# Replacements in an antibody Fv against a bacterial DUF4377 protein

The target, a bacterial DUF4377 domain-containing protein: MKSSLLLGALLLAGCAQGPANQVMEVNDQLAHCVGVAPMKCMQVREESSEPWQLFYQQIEGFAFEPGYRYRLEVAVSEVKNPPADGSSLHYQLVRVIEKQPVR

The starting antibody Fv, heavy and light chains: VH: EVQLVQSGAEVKKPGDSLKISCKGSGYTFTDYKIGWVRQKPGKGLEWMGIIDPDSSQTRYSPSSLGQVSISVDKSISTAYLQWSSLKASDTAMYYCARLKKSKSGWPFEWYIEYWGQGTLVTVSS VL: QSVLTQPPSVSAAPGQKVTISCSGSNSNLGSRPFSWYQQLPETAPKLLIYENNKRASGIPDRFSGSKSGTSATLGITGLQTGDEADYYCGTWRLLFERWVFGTGTKVTVL

The two are predicted to dock like this:
């Protein structure tokens, strides 16, 4: 009952009123970035007119392959019980809209 | 009554450091994210970045990343915007803003509910 | 550029209606609610409309908001001299967790 009520409310709220999944483009190469330590980040933008930006998170279900430019649909959700409301977003691959080699 | 009270106007020279403040009152400070908005003379509103006061985690706009530092001291309910080396192009009005999460949003929807009165920063040689 | 575009200015006589558009080309905006802010001369902005069409506390019903696709509209009926201000739309961009403002519209009361 307790978990079913919470899931039901969250699912209904998300399905009925939540935004649709988000579309993003992923560039063909990782870029150097600094999180807790030096790392490599995907370069992401929401559309082709925007500059590439460093994306520090993972996309569950997406296997990045250098040399390809992608257009993805991702489902964005909140990480439950985050230690603080920082970047508490979780990204799940819904589908690969486009995957094109960069020559 | 929710209030965001900012520190007073500043007149600085290029190369100076500066830290301006935004004190929140009338609410639980750590329950709401604080953003910073810049308005250069005669220009529109420009988002600079946001901080979660509970975790101190930040997100910066591309134009602000590496240019300013956003921080909080939650023991005194105060957010800060700080430059290590000001430029003439930093001349602007700076507003702090309290974001509210929409109860109906999924994923999260945030909107600016309250604004500070602004801090005018003038950087001239 | 991915910006929220507004007309630079609109004007009308007292008592008339103005509308202000806020247009974006980013398809993700179709699922995001818009807000509207009023900035009176030499003052801080204040919230007028949130969640596309909800008025903030104390905002009279002559201010209205709507959304269609990736575009939003602010309406002001019964225009008063005290409405002369700059108006900004804005929305939260979920993927990068940041706010974006429209280019702003100056309303002039003739």
């Amino acid at each position: 009952m307790k978990s079913s009520l919470l899931l039901g409310a969250l699912l209904l709220a998300g399905c009925a009123q939540g935004p649709a999944n988000q579309v993003m483009e992923v560039n063909d190469q990782l870029a150097h970035c600094v999180g807790v330590a030096p790392m490599k980040c995907m370069q992401v933008r929401e559309e082709s007119s925007e500059p590439w930006q460093l994306f520090y998170q993972q996309i569950e279900g997406f296997a990045f392959e250098p040399g390809y430019r992608y257009r993805l649909e991702v489902a964005v959700s909140e990480v439950k019980n985050p230690p603080a409301d920082g970047s508490s977003l979780h990204y799940q691959l819904v589908r690969v809209i486009e995957k094109q080699p960069v020559r | 009554e929710v209030q965001l009270v900012q520190s007073g106007a500043e007149v600085k020279k290029p190369g100076d450091s500066l830290k301006i403040s935004c004190k929140g009152s009338g609410y639980t400070f750590t329950d709401y994210k604080i953003g910073w908005v810049r308005q250069k003379p005669g220009k529109g509103l420009e988002w600079m970045g946001i901080i979660d006061p509970d975790s101190s985690q930040t997100r910066y706009s591309p134009s602000s990343l590496g240019q300013v530092s956003i921080s909080v001291d939650k023991s005194i309910s105060t957010a800060y915007l700080q430059w290590s080396s000001l430029k003439a192009s930093d001349t602007a009005m700076y507003y702090c803003a309290r974001l509210k999460k929409s109860k109906s949003g999924w994923p999260f929807e945030w909107y600016i509910e309250y604004w500070g009165q602004g801090t005018l920063v003038t950087v001239s040689s | 550029q991915s910006v929220l575009t507004q007309p630079p200015s609109v004007s009308a006589a007292p008592g008339q209606k103005v509308t202000i558009s806020c247009s974006g080309s980013n398809s993700n905006l179709g699922s995001r609610p818009f807000s509207w802010y009023q900035q009176l001369p030499e003052t801080a902005p204040k919230l007028l409309i949130y969640e596309n069409n909800k008025r903030a506390s104390g905002i009279p019903d002559r201010f209205s908001g709507s959304k269609s696709g990736t575009s939003a509209t602010l309406g002001i009926t019964g225009l008063q001299t005290g409405d002369e201000a700059d108006y900004y739309c804005g929305t939260w961009r979920l993927l990068f967790e940041r706010w974006v403002f429209g280019t702003g519209t100056k309303v002039t009361v003739l």

The target site combined strand residues, including Gln22, Met24, Val76, Glu78, Leu89 and Tyr91, with loops carrying Pro19, Glu46, Gln53 and Gly86. Initially, light Leu94, Leu95 and Phe96 in CDR-L3 packed against its middle, CDR-L1 hydrogen-bonded to the acidic loop around target Glu46, and heavy CDR-H2 and CDR-H3 reached target Gly86 and Glu78, respectively.

Every structure and binding effect here was predicted by computer, not measured. Each mutant was compared with the parent, the best design up to that point. Numbering runs sequentially along each chain, and antibody residues are marked heavy or light.

## Heavy threonine in place of Arg59 and tyrosine in place of Phe108; light leucine in place of Asn28 and proline in place of Leu95

This mutant was a far poorer predicted binder and could not be placed reliably on the target. Light Asn28 had hydrogen-bonded to target Val23 and Glu46, which a leucine side chain cannot do. Proline, lacking an amide hydrogen, may also have disrupted the backbone bond from light Leu95 to target Tyr91. The starting design remained the parent.

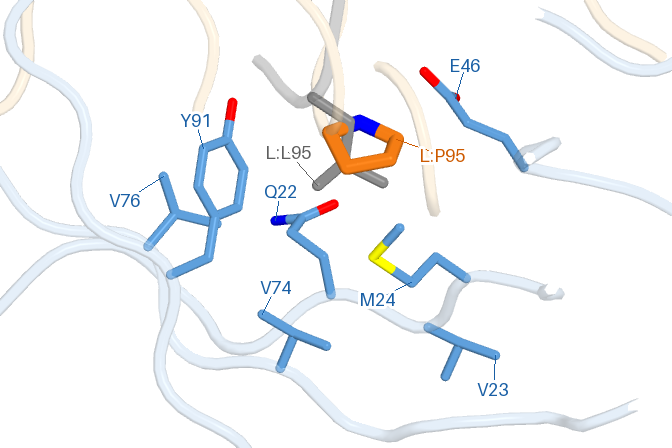
Proline in place of light Leu95 near target Gln22, Met24 and Tyr91, with old side chains gray, new ones orange and target residues blue. The close-ups each come from a single predicted structure, whose polar contacts are dashed; a bond that most other predictions lack is treated as absent in the text.

## Heavy glutamate in place of Gln57; light isoleucine in place of Leu94 and arginines in place of Leu95 and Glu97

These replacements were predicted to impair binding severely, and were dropped. No dependable complex emerged. Light Leu95 had rested against target Met24 and Tyr91, plausibly an awkward place for a long, charged arginine, though the other changes could also have contributed.

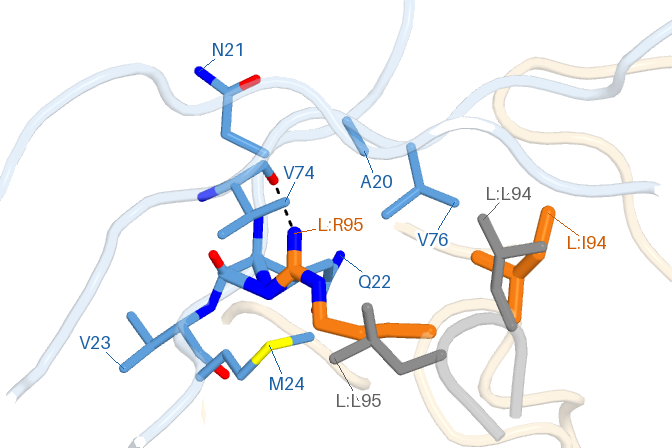
Arginine in place of light Leu95 and isoleucine in place of light Leu94, near target Gln22, Met24 and Val76.

## Heavy leucines in place of Ser56 and Phe108

The modelled interface improved, and this mutant became the parent. In CDR-H3, heavy Phe108 had packed only against target Glu78, whereas leucine lay along Val76, Ser77 and Glu78. A smaller, flexible side chain may fit that strand better than a flat ring. Heavy position 56 made no lasting contact in either form, but an indirect effect remained possible.

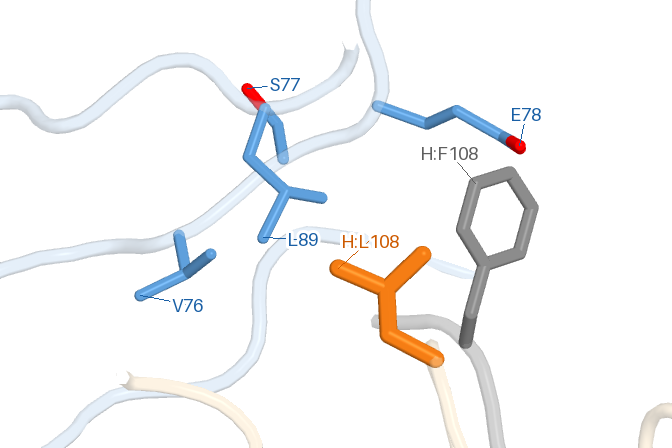
Leucine in place of heavy Phe108, beside target Val76, Ser77 and Glu78.

## Heavy isoleucine in place of Leu108; light asparagine in place of Arg32 and isoleucines in place of Leu94 and Phe96

The mutant came out far behind in the prediction and was discarded. The antibody shifted on the target. Heavy Ile108 kept only target Glu78, light Ile94 moved from target Gln22 and Val76 to Leu89, and light Ile96 lost target Val44. Thinner hydrophobic packing probably outweighed the new contacts at the edges.

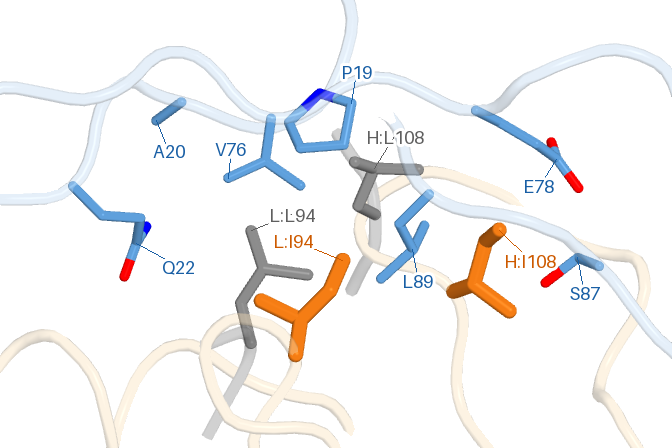
Isoleucines in place of light Leu94 and heavy Leu108, near target Val76, Glu78 and Leu89.

## Heavy proline in place of Trp106; light serine in place of Arg93 and isoleucines in place of Leu94 and Leu95

This combination outperformed the parent in silico and succeeded it. Heavy Pro106 packed against target Ala20, where tryptophan had found no steady partner. Light Ser93 hydrogen-bonded to target Glu46, while light Arg32 took over the salt bridge from light Arg93, perhaps because the smaller serine left room.

Light Ile95 traded packing against target Tyr91 for a backbone hydrogen bond. Light Ile94 retained target Gln22 and Val76, so isoleucine there did not inevitably displace the loop.

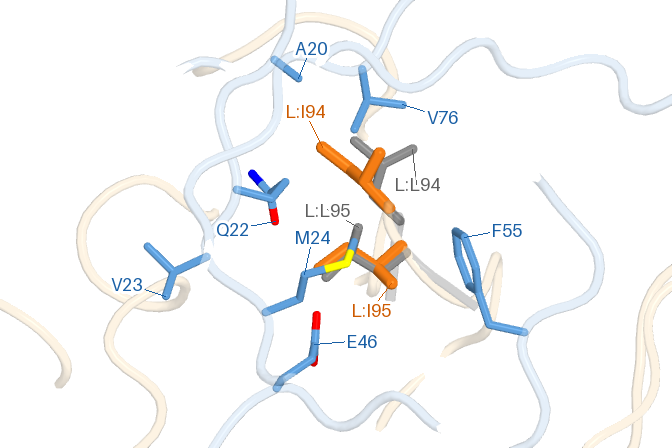
Isoleucines in place of light Leu95 and Leu94, near target Gln22, Met24 and Val76.

## Heavy tryptophan in place of Leu108; light methionines in place of Ser31 and Ile94 and serine in place of Arg98

Predicted binding deteriorated sharply, with no trustworthy placement, and the parent stayed. Heavy Leu108 and light Ile94 had both packed against target Val76, so tryptophan and the longer methionine may have crowded that patch. Serine was also probably too short to preserve the hydrogen bond from light Arg98 to target Gln53.

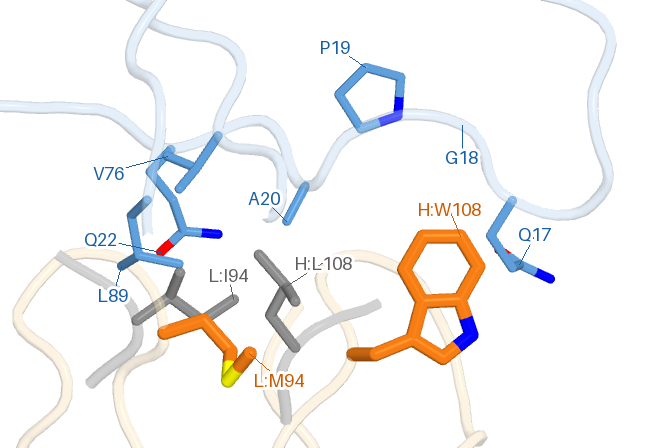
Methionine in place of light Ile94 and tryptophan in place of heavy Leu108, overlaid on the parent's pose near target Ala20, Gln22 and Val76.

## Heavy lysine in place of Arg59; light serine in place of Asn28, phenylalanine in place of Ile94 and methionine in place of Phe96

The result, a much poorer predicted binder with an uncertain position on the target, was set aside. Serine may not have spanned target Val23 and Glu46 as light Asn28 did. The mutant also put a bulky ring where light Ile94 had met target Val76 and removed the one covering target Val44.

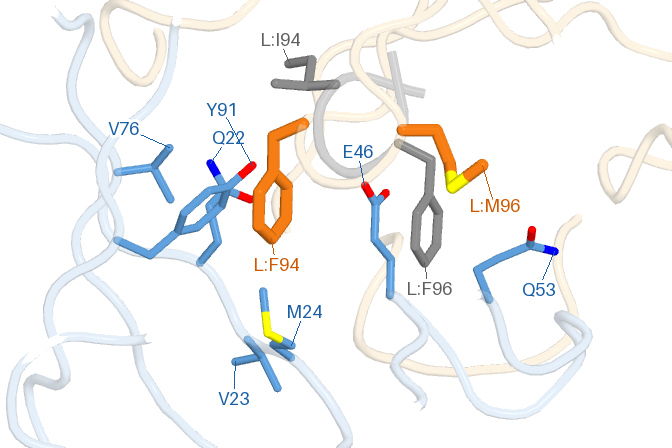
Phenylalanine in place of light Ile94 and methionine in place of light Phe96, near target Gln22, Gln53 and Val76.

## Heavy methionine in place of Gly105; light threonine in place of Ser27, tyrosine in place of Arg32 and leucine in place of Ile95

This mutant underperformed by a wide margin in silico and went no further. Light Tyr32 packed on target Pro19, giving up arginine's hydrogen bond to Gln22 and salt bridge to Glu46. Light Asn26 also lost its bond to target Glu46, and heavy-chain packing on target Ala20 and Val76 thinned. Light Leu95 kept isoleucine's contacts, making the lost positive charge a likelier cause.

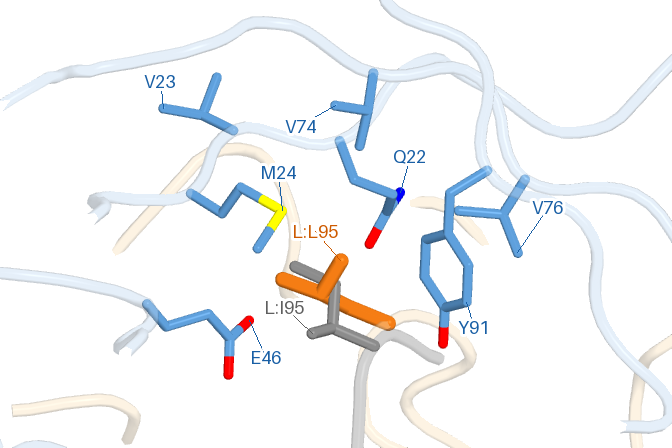
Leucine in place of light Ile95, near target Gln22, Met24 and Tyr91.

## Heavy asparagine in place of Gln57 and threonine in place of Lys103; light valine in place of Ile95 and asparagine in place of Glu97

These replacements were predicted to improve binding, and all entered the next parent. Heavy Asn57 kept glutamine's hydrogen bond to the target Gly86 backbone, added one to the Pro83 backbone and packed on Pro82. The shorter amide may have drawn CDR-H2 closer, since heavy Ser55 and Thr58 also engaged that loop.

Light Asn97 gained a hydrogen bond to target Ser88, light Val95 preserved isoleucine's contacts, and heavy Thr103 made no steady ones. The gain came despite heavy Lys101 losing its salt bridge to target Glu78.

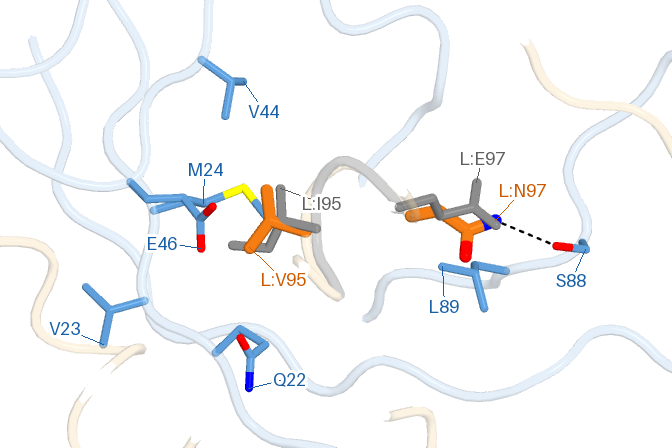
Valine in place of light Ile95 and asparagine in place of light Glu97, near target Met24, Ser88 and Leu89.

## Heavy alanine in place of Ser55; light leucine in place of Phe96

The pair came out behind in the prediction and was not kept. Heavy Ala55 no longer touched target Pro82, and neighbouring heavy Asn57 and Thr58 lost backbone bonds to that loop. Light Leu96 reached target Arg45 but left Val44. Either loss might explain the decline, which the returning salt bridge to target Glu78 did not offset.

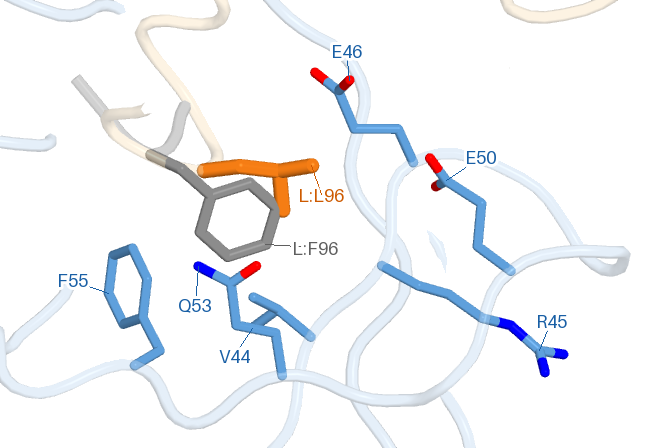
Leucine in place of light Phe96, near target Val44, Arg45 and Gln53.

## Heavy proline in place of Lys101 and alanine in place of Pro107; light isoleucine in place of Val95 and serine in place of Arg98

The modelled interface deteriorated, leaving the parent unchanged. Light Ser98 lost the hydrogen bond to target Gln53, and heavy Ala107 only grazed target Ala20, where proline had packed. Heavy Pro101 gave up merely marginal contacts, while light Ile95 matched valine's. The shortened side chains seemed the likelier causes.

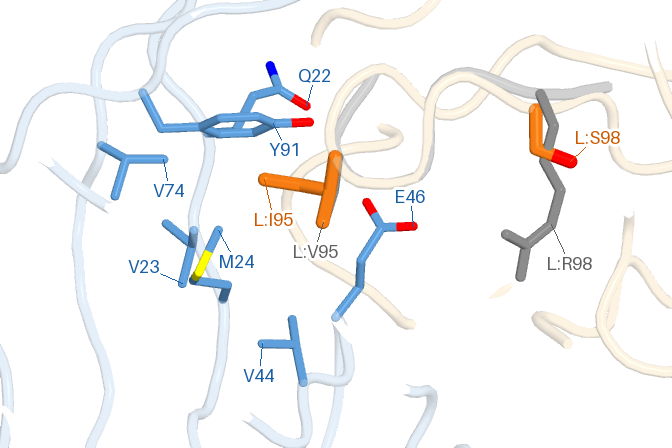
Isoleucine in place of light Val95 and serine in place of light Arg98, with target Met24, Val44 and Tyr91.

## Light threonine in place of Ser93 and tyrosine in place of Phe96

This mutant was a poorer predicted binder and was rejected. Light Tyr96 gained hydrogen bonds to target Glu50 and the Glu46 backbone but left Val44, while light Thr93 lost serine's bond to Glu46. Exposed hydrogen bonds compete with water, so the new ones may not have repaid those losses.

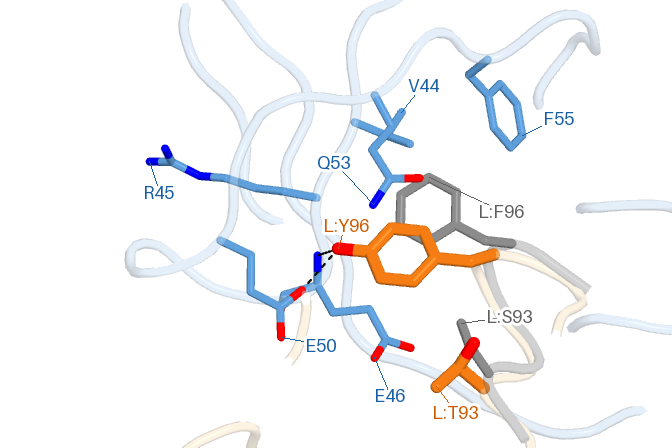
Tyrosine in place of light Phe96 and threonine in place of light Ser93, near target Val44, Glu46 and Glu50.

## Heavy prolines in place of Ser55 and Asn57; light isoleucine in place of Phe96 and serine in place of Arg98

In silico, the mutant fell far short of the parent, which was retained. Heavy Pro55 packed on target Ala84 and Asp85, but heavy Pro57, unable to donate hydrogen bonds, lost the loop entirely. Light Ile96 kept only target Gln53, light Ser98 let go of it, and light Val95 lost its bond to target Tyr91. Both chains appeared to have loosened their hold.

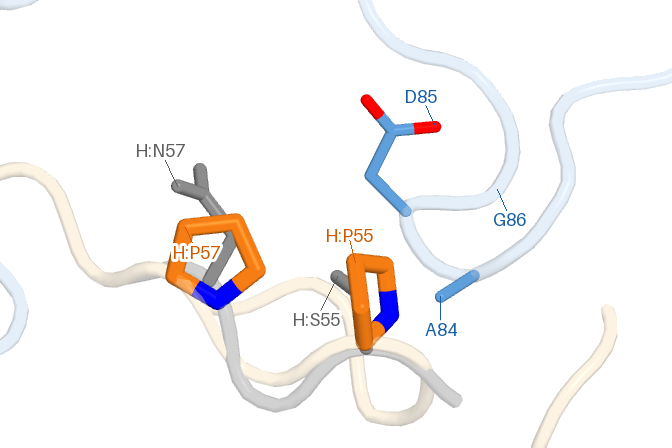
Prolines in place of heavy Asn57 and Ser55, with the parent overlaid on the new pose beside target Ala84, Asp85 and Gly86.

## Heavy valine in place of Pro106; light isoleucine in place of Ser27, glycine in place of Arg32 and phenylalanine in place of Ser93

Binding was predicted to be greatly impaired, and the mutant, which found no convincing placement, was abandoned. Light Arg32 and Ser93 had been polar partners of target Glu46. Glycine and phenylalanine may have left that carboxylate covered but poorly compensated.

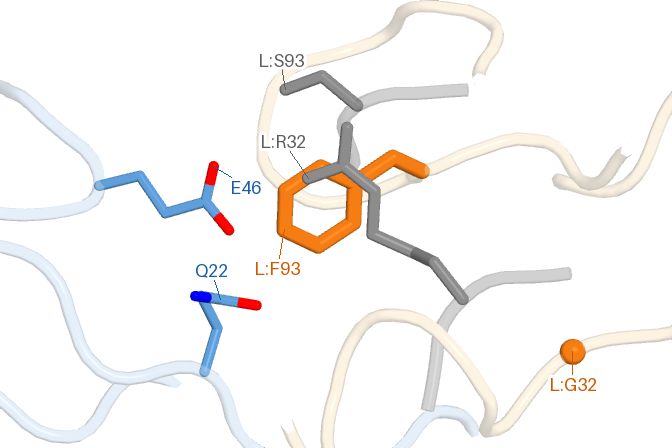
Phenylalanine in place of light Ser93 and glycine in place of light Arg32, near target Gln22 and Glu46.

## Heavy tyrosine in place of Asn57; light glutamine in place of Ile94, asparagine in place of Phe96 and leucine in place of Asn97

The prediction put this mutant far behind, without a reliable complex, so the parent stood. Polar amides replaced the hydrophobic light-chain residues facing target Val76 and Val44, while the asparagines bonding to target Pro83, Gly86 and Ser88 were removed. That reversal of chemistry probably mismatched several patches at once.

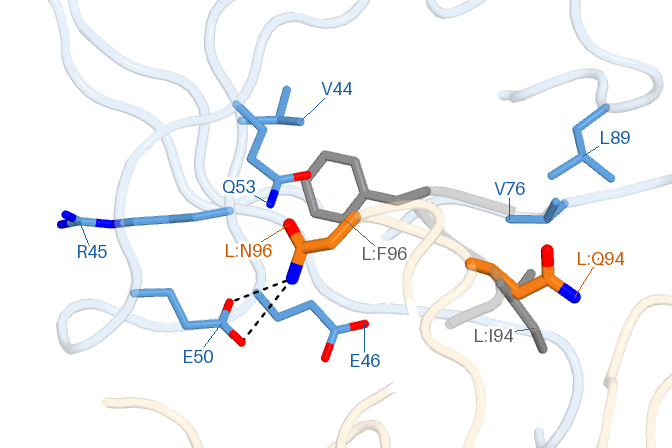
Asparagine in place of light Phe96 and glutamine in place of light Ile94, near target Val44, Gln53 and Val76.

## The final design and what the target wants

The best design overall: VH: EVQLVQSGAEVKKPGDSLKISCKGSGYTFTDYKIGWVRQKPGKGLEWMGIIDPDSLNTRYSPSSLGQVSISVDKSISTAYLQWSSLKASDTAMYYCARLKKSTSGPPLEWYIEYWGQGTLVTVSS VL: QSVLTQPPSVSAAPGQKVTISCSGSNSNLGSRPFSWYQQLPETAPKLLIYENNKRASGIPDRFSGSKSGTSATLGITGLQTGDEADYYCGTWSIVFNRWVFGTGTKVTVL

It carried heavy Leu56, Asn57, Thr103, Pro106 and Leu108, with light Ser93, Ile94, Val95 and Asn97. It was a far better predicted binder than the start, with a confidently modelled interface.

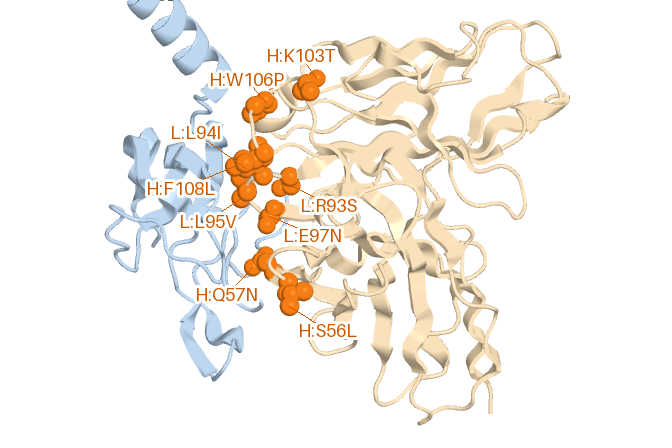
The whole final complex, with the target pale blue, the antibody pale orange and side chains that differ from the start as orange spheres.

Because replacements came in groups, preferences at single positions are inferences. The predictions favor compact aliphatic side chains against the target's strands: light Ile94 and heavy Leu108 at Val76, and light Val95 at Gln22 and Met24, its backbone bonded to Tyr91. They favor phenylalanine at light position 96, covering target Val44; every mutant that changed it fell behind.

Around that core, they favor polar partners: light Asn26, Asn28, Arg32 and Ser93 for target Glu46, light Arg98 for Gln53, light Asn97 for Ser88, and heavy Asn57 for the backbone of the Pro82–Gly86 loop. A salt bridge to target Glu78 appeared dispensable.

The predictions argue against bulky rings near target Val76, proline or arginine at light position 95, proline at heavy position 57, and stripping target Glu46 or Gln53 of their polar partners.